# Side-chain swaps in a minibinder against a phosphoesterase

The target is a phosphoesterase from Desulfuromonas thiophila, or possibly one domain of it.

Target sequence: MKLAVVSDSHWRTVADGRELVGNLLTGPFATADAVLHAGDLVTPDAALLFAPLPLYAVAGNCDSGSDLPTRRLLRFGRWRIGLVHGWGPPAGLEQRVLQVFADQTIDVLVFGHSHVPLCRRIGSLLLLNPGSLTAGRGAMRRSAALLYLGDQDVRAEVIDIDACQQIV

Starting binder sequence: QPPYRDREAFARAERLVMRRFPGARIEKAVQFRYHSYFLIRTPSGNEYVIRVRRDGRMRVKKL

All structures here are computed, and each effect comes from comparing predicted interfaces rather than from measurement.

Step 1. L39F and V49F together are predicted to diminish binding sharply. In the starting binder, Val49 rests against the target's Val14 and Asp45, while Leu39 on the neighboring strand only grazes the target's Arg18 and Leu48. The variant cannot be placed on the target with confidence. The aromatic rings may be too bulky here, although neither can be blamed individually.

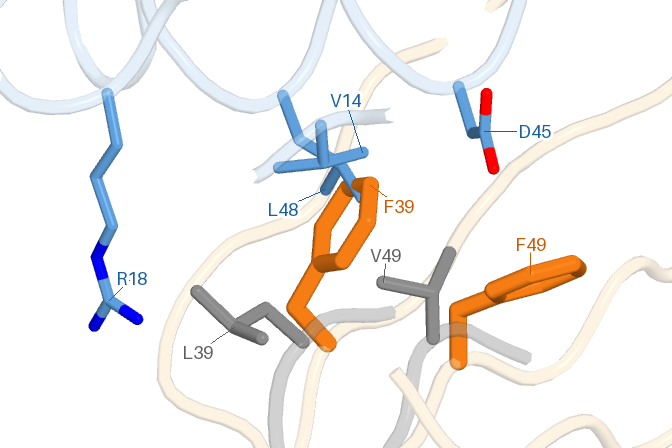
L39F and V49F laid onto the earlier pose near target Val14, Arg18, Asp45 and Leu48, with old side chains in gray, new ones in orange and target residues in blue. Here and below, any dashes link polar atoms that lie close in one sampled model; some don't hold up in repeat predictions, and the text doesn't count them.

Step 2. Q1M with V49L ranks far lower than the starting design. The binder's first residue keeps its backbone hydrogen bond to the target's Tyr56. Binder Leu49 still meets target Val14 but no longer Asp45, and binder Lys28 and Leu63 also lose contacts. A compact valine may fit this spot better than leucine, but the methionine could share responsibility.

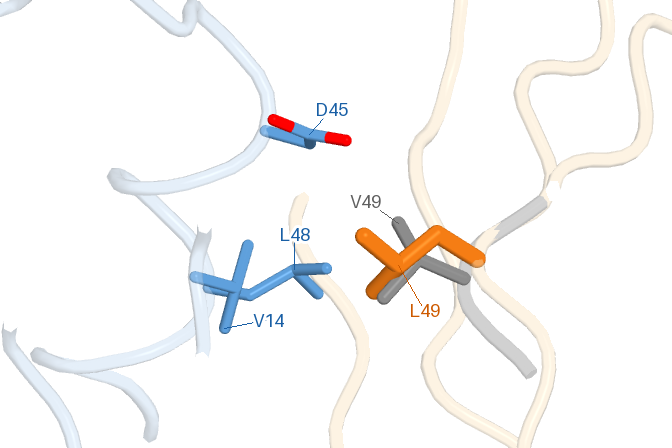
V49L beside target Val14, Asp45 and Leu48.

Step 3. K28R alone is expected to hurt. On the binder's first strand, Lys28 lies against the target's Leu48 and Ala51 and donates hydrogen bonds to the backbone at Leu49 and Ala51. Arginine preserves those bonds but gives up the packing against Ala51. Farther away, binder His35 loses a hydrogen bond to target Asp67 as binder Arg33 gains one, so the contacts offer no clear explanation.

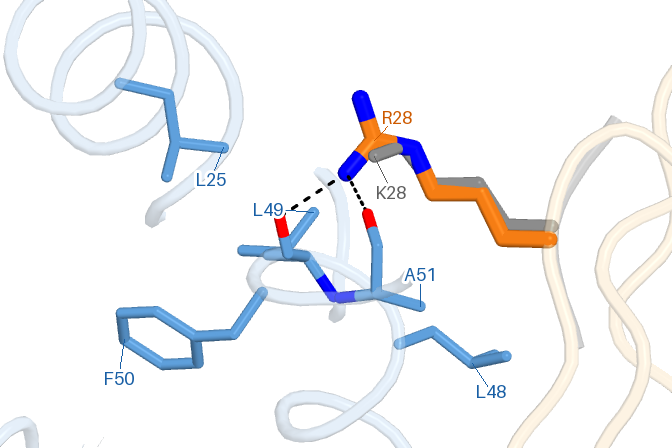
K28R among target Leu25, Leu48, Leu49, Phe50 and Ala51.

Step 4. K28R combined with F32L is predicted to improve binding, and both swaps are carried forward. In a binder loop, Leu32 retains the phenylalanine's contacts with target Ala47, Asp67 and Leu68 and also reaches Pro44. Binder Arg33 now pairs its backbone with that of Asp67, and binder Tyr37 hydrogen-bonds to the same aspartate. Since K28R alone ranks lower, the gain probably comes from the leucine, at least alongside Arg28. Its smaller side chain may let the loop settle more snugly.

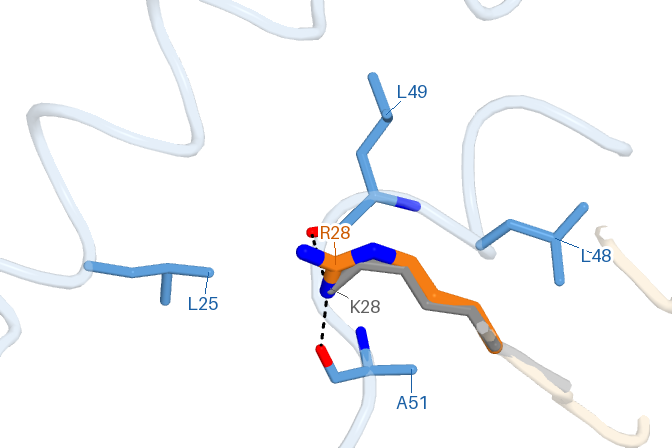
K28R, one of this step's swaps, near target Leu25, Leu48, Leu49 and Ala51.

Step 5. With P2K and R28I, the variant scores far below the best design so far. Binder position 2 only brushes target Tyr56 and Arg72, before and after. Ile28 still sits against target Leu48, but its hydrocarbon side chain cannot hydrogen-bond to the backbone at Leu49 and Ala51. That loss is a plausible cause, though the proline is removed at the same time.

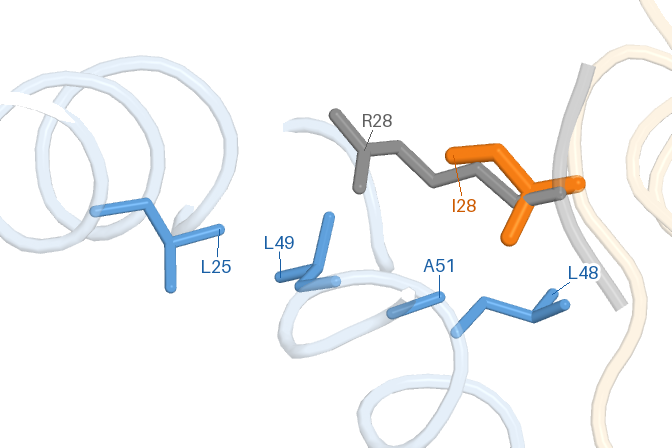
R28I near target Leu25, Leu48, Leu49 and Ala51.

Step 6. V30A leaves predicted binding about the same and is not kept. Like valine, alanine at this binder strand position touches the target's Ala47 and Leu48. The adjoining loop trades contacts: Leu32 gains target Leu55, while Leu32, Arg33 and His35 each lose an interaction with target Asp67. A smaller nonpolar side chain seems adequate here.

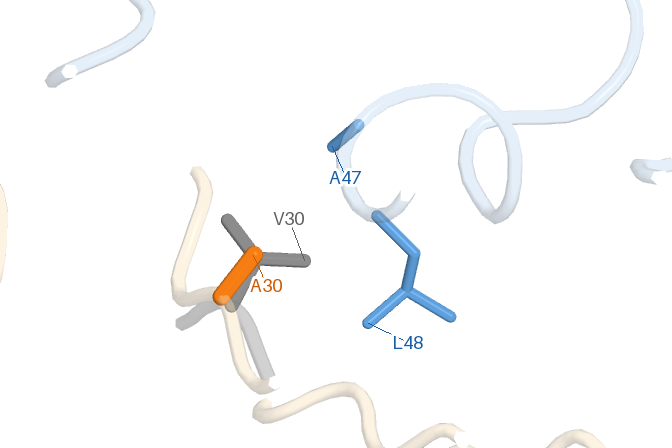
V30A against target Ala47 and Leu48.

Step 7. E47R is predicted to impair binding severely. Glu47, on the binder's third strand, forms a salt bridge with Arg18 in a target helix, and reversing its charge leaves no reliable model of the complex. Repulsion is the likely reason, especially as binder Arg41 already places a positive charge near Arg18.

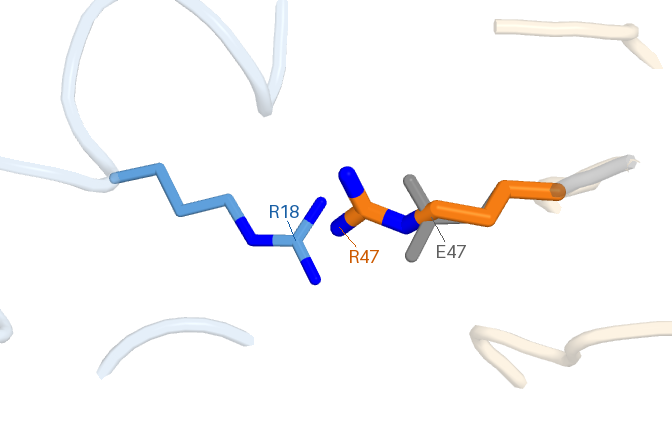
E47R laid onto the earlier pose beside target Arg18.

Step 8. The pair R28F and K61E also ranks far lower. Phenylalanine cannot supply the hydrogen bonds that binder Arg28 makes to the target backbone. Glutamate puts a negative charge where binder Lys61 forms a salt bridge with target Asp45. No dependable binding arrangement emerges, and either swap could be responsible.

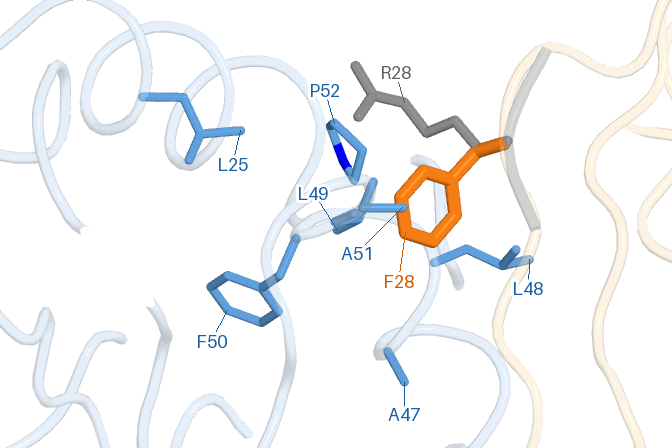
R28F laid onto the earlier pose near target Leu25, Ala47, Leu48, Leu49, Phe50, Ala51 and Pro52.

Step 9. Together, V30K and F38L are predicted to diminish binding. Binder Lys30 keeps the contacts with target Ala47 and Leu48, extends to Ala51 and hydrogen-bonds to the backbone of target Leu53. Meanwhile, binder Arg28 trades its backbone partner Ala51 for Leu48. Binder position 38 hardly meets the target in either form. The added contacts bring no net benefit, perhaps because the lysine disturbs Arg28 or because Phe38 supports the binder's fold.

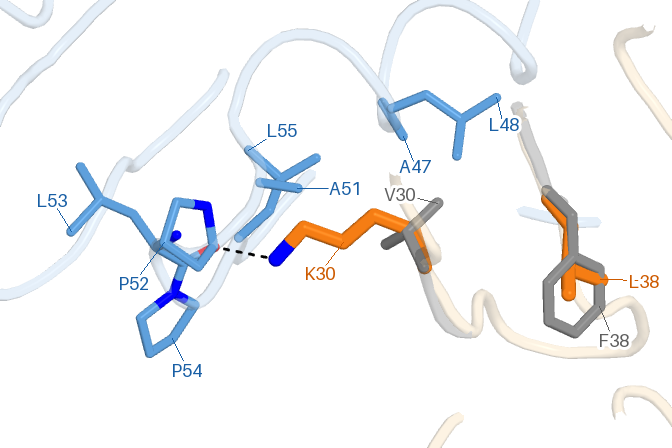
V30K and F38L near target Ala47, Leu48, Ala51, Pro52, Leu53, Pro54 and Leu55.

Step 10. L32D is expected to hurt a great deal. Binder Leu32 nestles among the target's Pro44, Ala47, Asp67 and Leu68, whereas aspartate loses that packing and brings its negative charge close to Asp67. Binder Arg33 and Tyr34 lose backbone hydrogen bonds to Asp67 as well. Lost nonpolar contact and repulsion probably combine to loosen the loop.

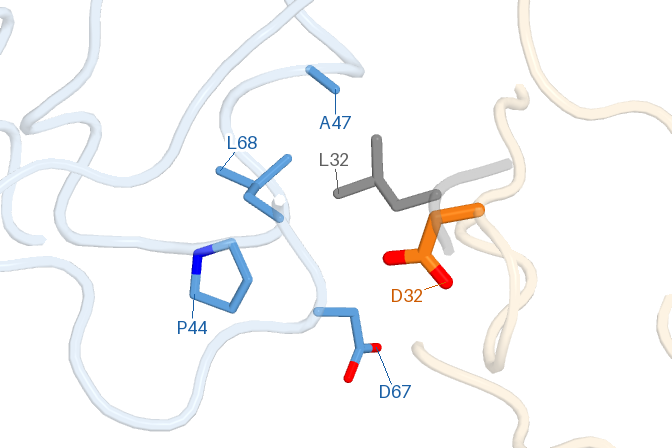
L32D among target Pro44, Ala47, Asp67 and Leu68.

Step 11. K61Y scores below the best design so far. The salt bridge from the binder's fourth strand to target Asp45 disappears, and the tyrosine finds no lasting partner. Binder Val49 also shifts its contact from target Val14 to Leu48. The result suggests that a positive charge is useful near Asp45.

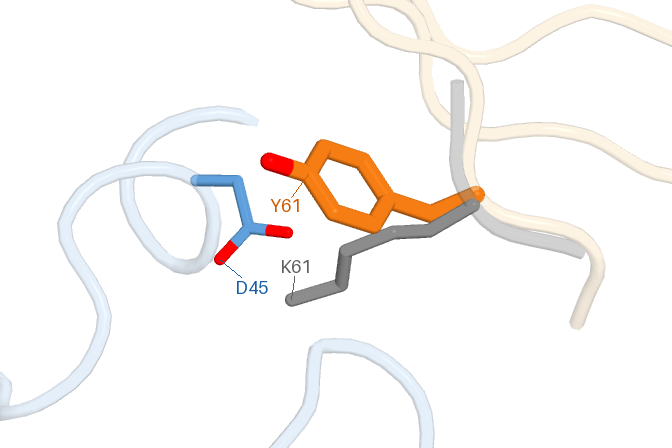
K61Y beside target Asp45.

Step 12. L32Q is predicted to impair binding. Glutamine only skims target Ala47, leaving the rest of the leucine's site unoccupied, and binder Arg33 and Tyr34 again lose backbone bonds to target Asp67. New contacts from binder Gln1 to target Tyr56, Leu74 and Arg75 do not compensate. Because glutamine is uncharged, polarity alone appears to be a drawback at position 32.

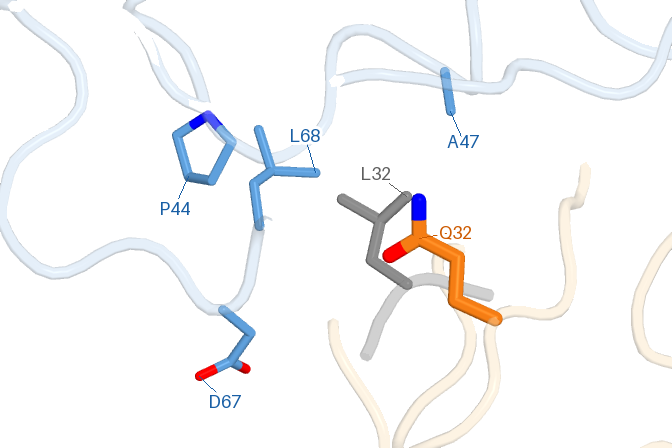
L32Q near target Pro44, Ala47, Asp67 and Leu68.

Step 13. Combining R28F with L32Y ranks far lower. The binder loses the arginine that bonds to the target backbone at Leu49 and Ala51, while a larger, hydroxyl-bearing ring replaces the leucine beside target Ala47 and Leu68. The predicted placement is too uncertain to show new contacts. R28F is shared with step 8, which casts suspicion on it without clearing the tyrosine.

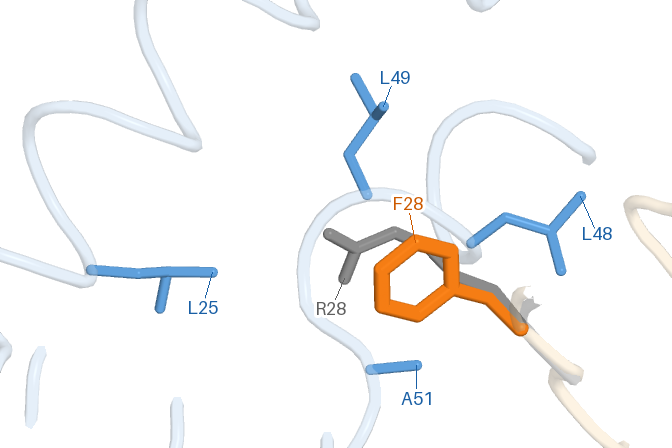
R28F laid onto the earlier pose near target Leu25, Leu48, Leu49 and Ala51.

Step 14. A large drop in binding is predicted for L32K. A lysine here might seem a good partner for target Asp67, but no salt bridge forms. It makes only glancing contact with target Pro44 and Ala47, and binder Arg33 loses its packing and backbone pairing with Asp67. With acidic, neutral polar and basic replacements all ranking below leucine, this site appears to need a hydrophobic side chain.

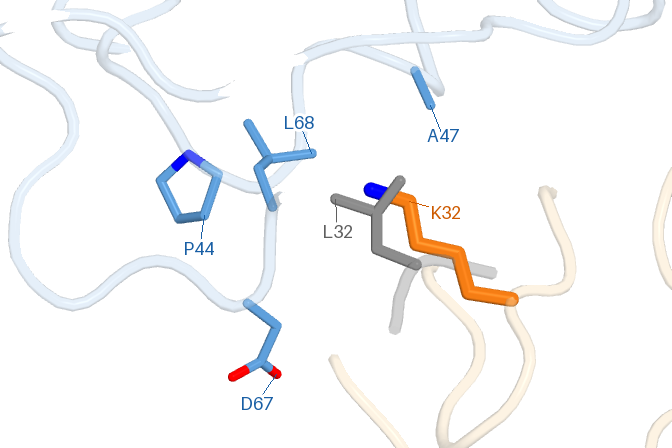
L32K near target Pro44, Ala47, Asp67 and Leu68.

Step 15. H35E is expected to hurt. In the binder loop, His35 lies against target Asp67 and hydrogen-bonds to it through both backbone and side chain. Glutamate keeps the packing and the backbone bond, but replaces the side-chain bond with a close approach of like charges. Binder Leu32 and Arg33 also lose contacts with Asp67, consistent with repulsion unsettling the loop.

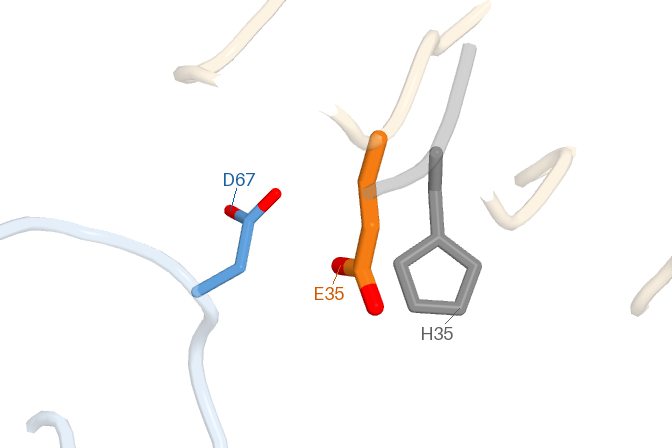
H35E beside target Asp67.

Step 16. L39E with E47H scores far below the best design so far. Binder His47 scarcely reaches target Arg18, so the salt bridge is gone. Binder Glu39 does not replace it, and merely brushes target Val14 and Leu48. Binder Arg28 also loses its bonds to the target backbone. The result agrees with step 7 in favoring an acid at position 47, though a new charge beside nonpolar residues may add to the cost.

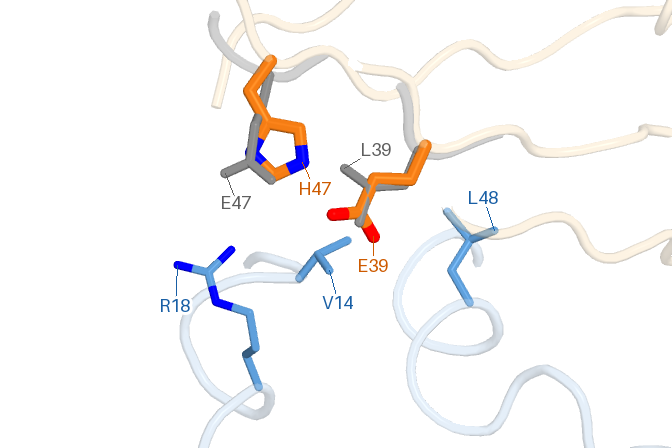
L39E and E47H near target Val14, Arg18 and Leu48.

Step 17. R53K is predicted to boost binding and joins the best design so far. Neither arginine nor lysine at this position on the binder's third strand makes a persistent contact with the target, and the charge is unchanged. The contacts do not explain the gain.

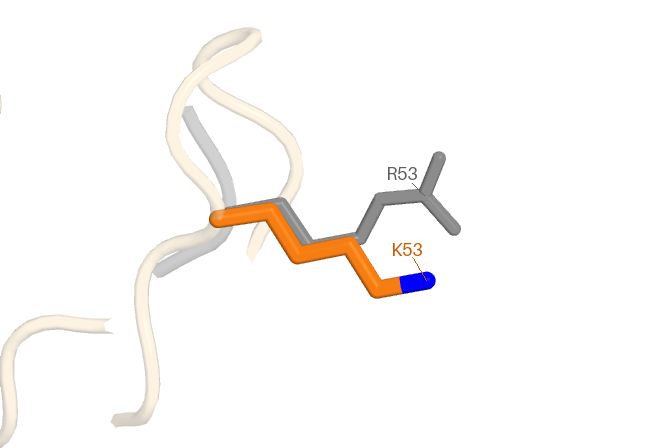
R53K, with no target residue close enough to be drawn.

Step 18. V30A together with R33G ranks about level with the best design so far, and neither swap is kept. Binder Ala30 again touches target Ala47 and Leu48. Binder Arg33 lies against target Asp67 and Pro69 and bonds to Asp67 through its backbone, whereas glycine retains only faint contact with that target loop. Arg33 therefore seems dispensable, at least alongside Ala30, and its lost bonds are unlikely to explain by themselves the declines in steps 10, 12 and 14.

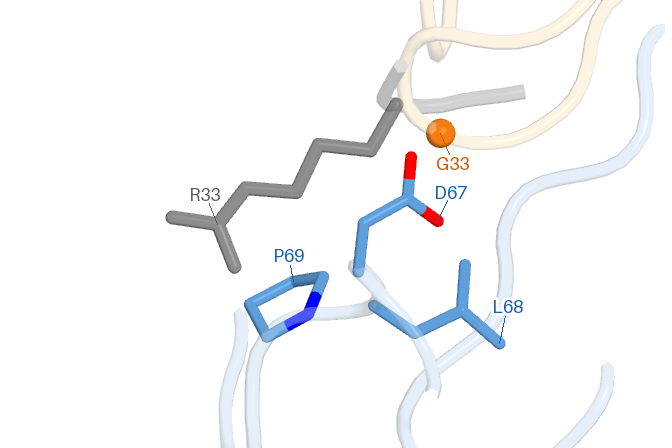
R33G near target Asp67, Leu68 and Pro69.

Step 19. P3E and R28G together are predicted to impair binding greatly. Binder Pro3 rests on the target's Pro54 and Tyr56, but glutamate leaves them and only grazes Pro69 and Arg72. Glycine at binder position 28 forfeits the hydrogen bonds to the target backbone and most of the contact with Leu48. Separate parts of the interface weaken at once, so the cost cannot be divided between the swaps.

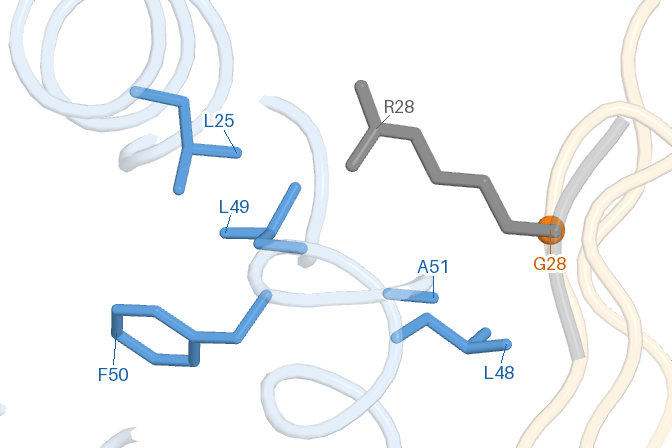
R28G near target Leu25, Leu48, Leu49, Phe50 and Ala51.

The best design overall is that of step 17, carrying K28R, F32L and R53K. It ranks far higher than the starting design, and its interface is predicted with confidence.

Final binder sequence: QPPYRDREAFARAERLVMRRFPGARIERAVQLRYHSYFLIRTPSGNEYVIRVKRDGRMRVKKL

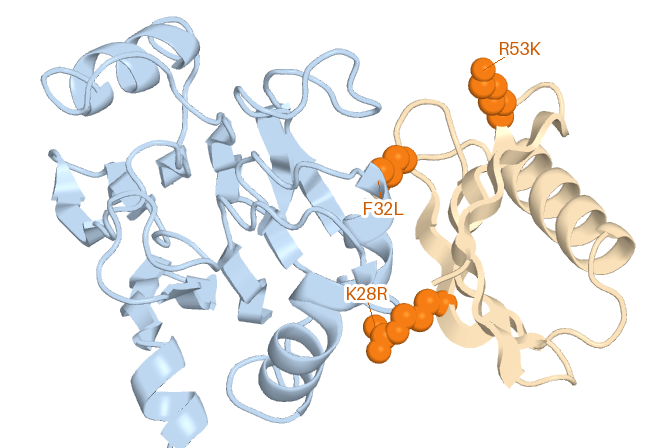
The final complex, with the target in pale blue, the binder in pale orange and the side chains that differ from the start as orange spheres.

For this target, the predictions favor nonpolar contact around Ala47, Leu48 and Leu68, bordered by well-matched polar partners. The clearest preference is at binder position 32, where leucine appears to suit better than phenylalanine, and aspartate, glutamine and lysine all rank lower. Binder position 30 accepts valine or alanine. At binder position 28, the predictions favor lysine or arginine, which can lie along target Leu48 and donate hydrogen bonds to the backbone at Leu49 and Ala51. Every variant without such a donor ranks far lower, though each carries a second swap.

Around the target's charged residues, the predictions favor binder Glu47 opposite Arg18, a hydrogen-bonding His35 beside Asp67, and basic side chains near Asp45. Binder Arg59 makes that last salt bridge in the final model, and step 11 supports keeping Lys61 too. Binder Tyr34 and Tyr37 also contribute contacts but are untested, while the case for Pro3 against target Pro54 and Tyr56, and for a compact Val49 against target Val14, rests on paired swaps. The predictions weigh against acids beside Asp67, a positive charge facing Arg18 and polar side chains at binder position 32, and more tentatively against added bulk at binder positions 39 and 49.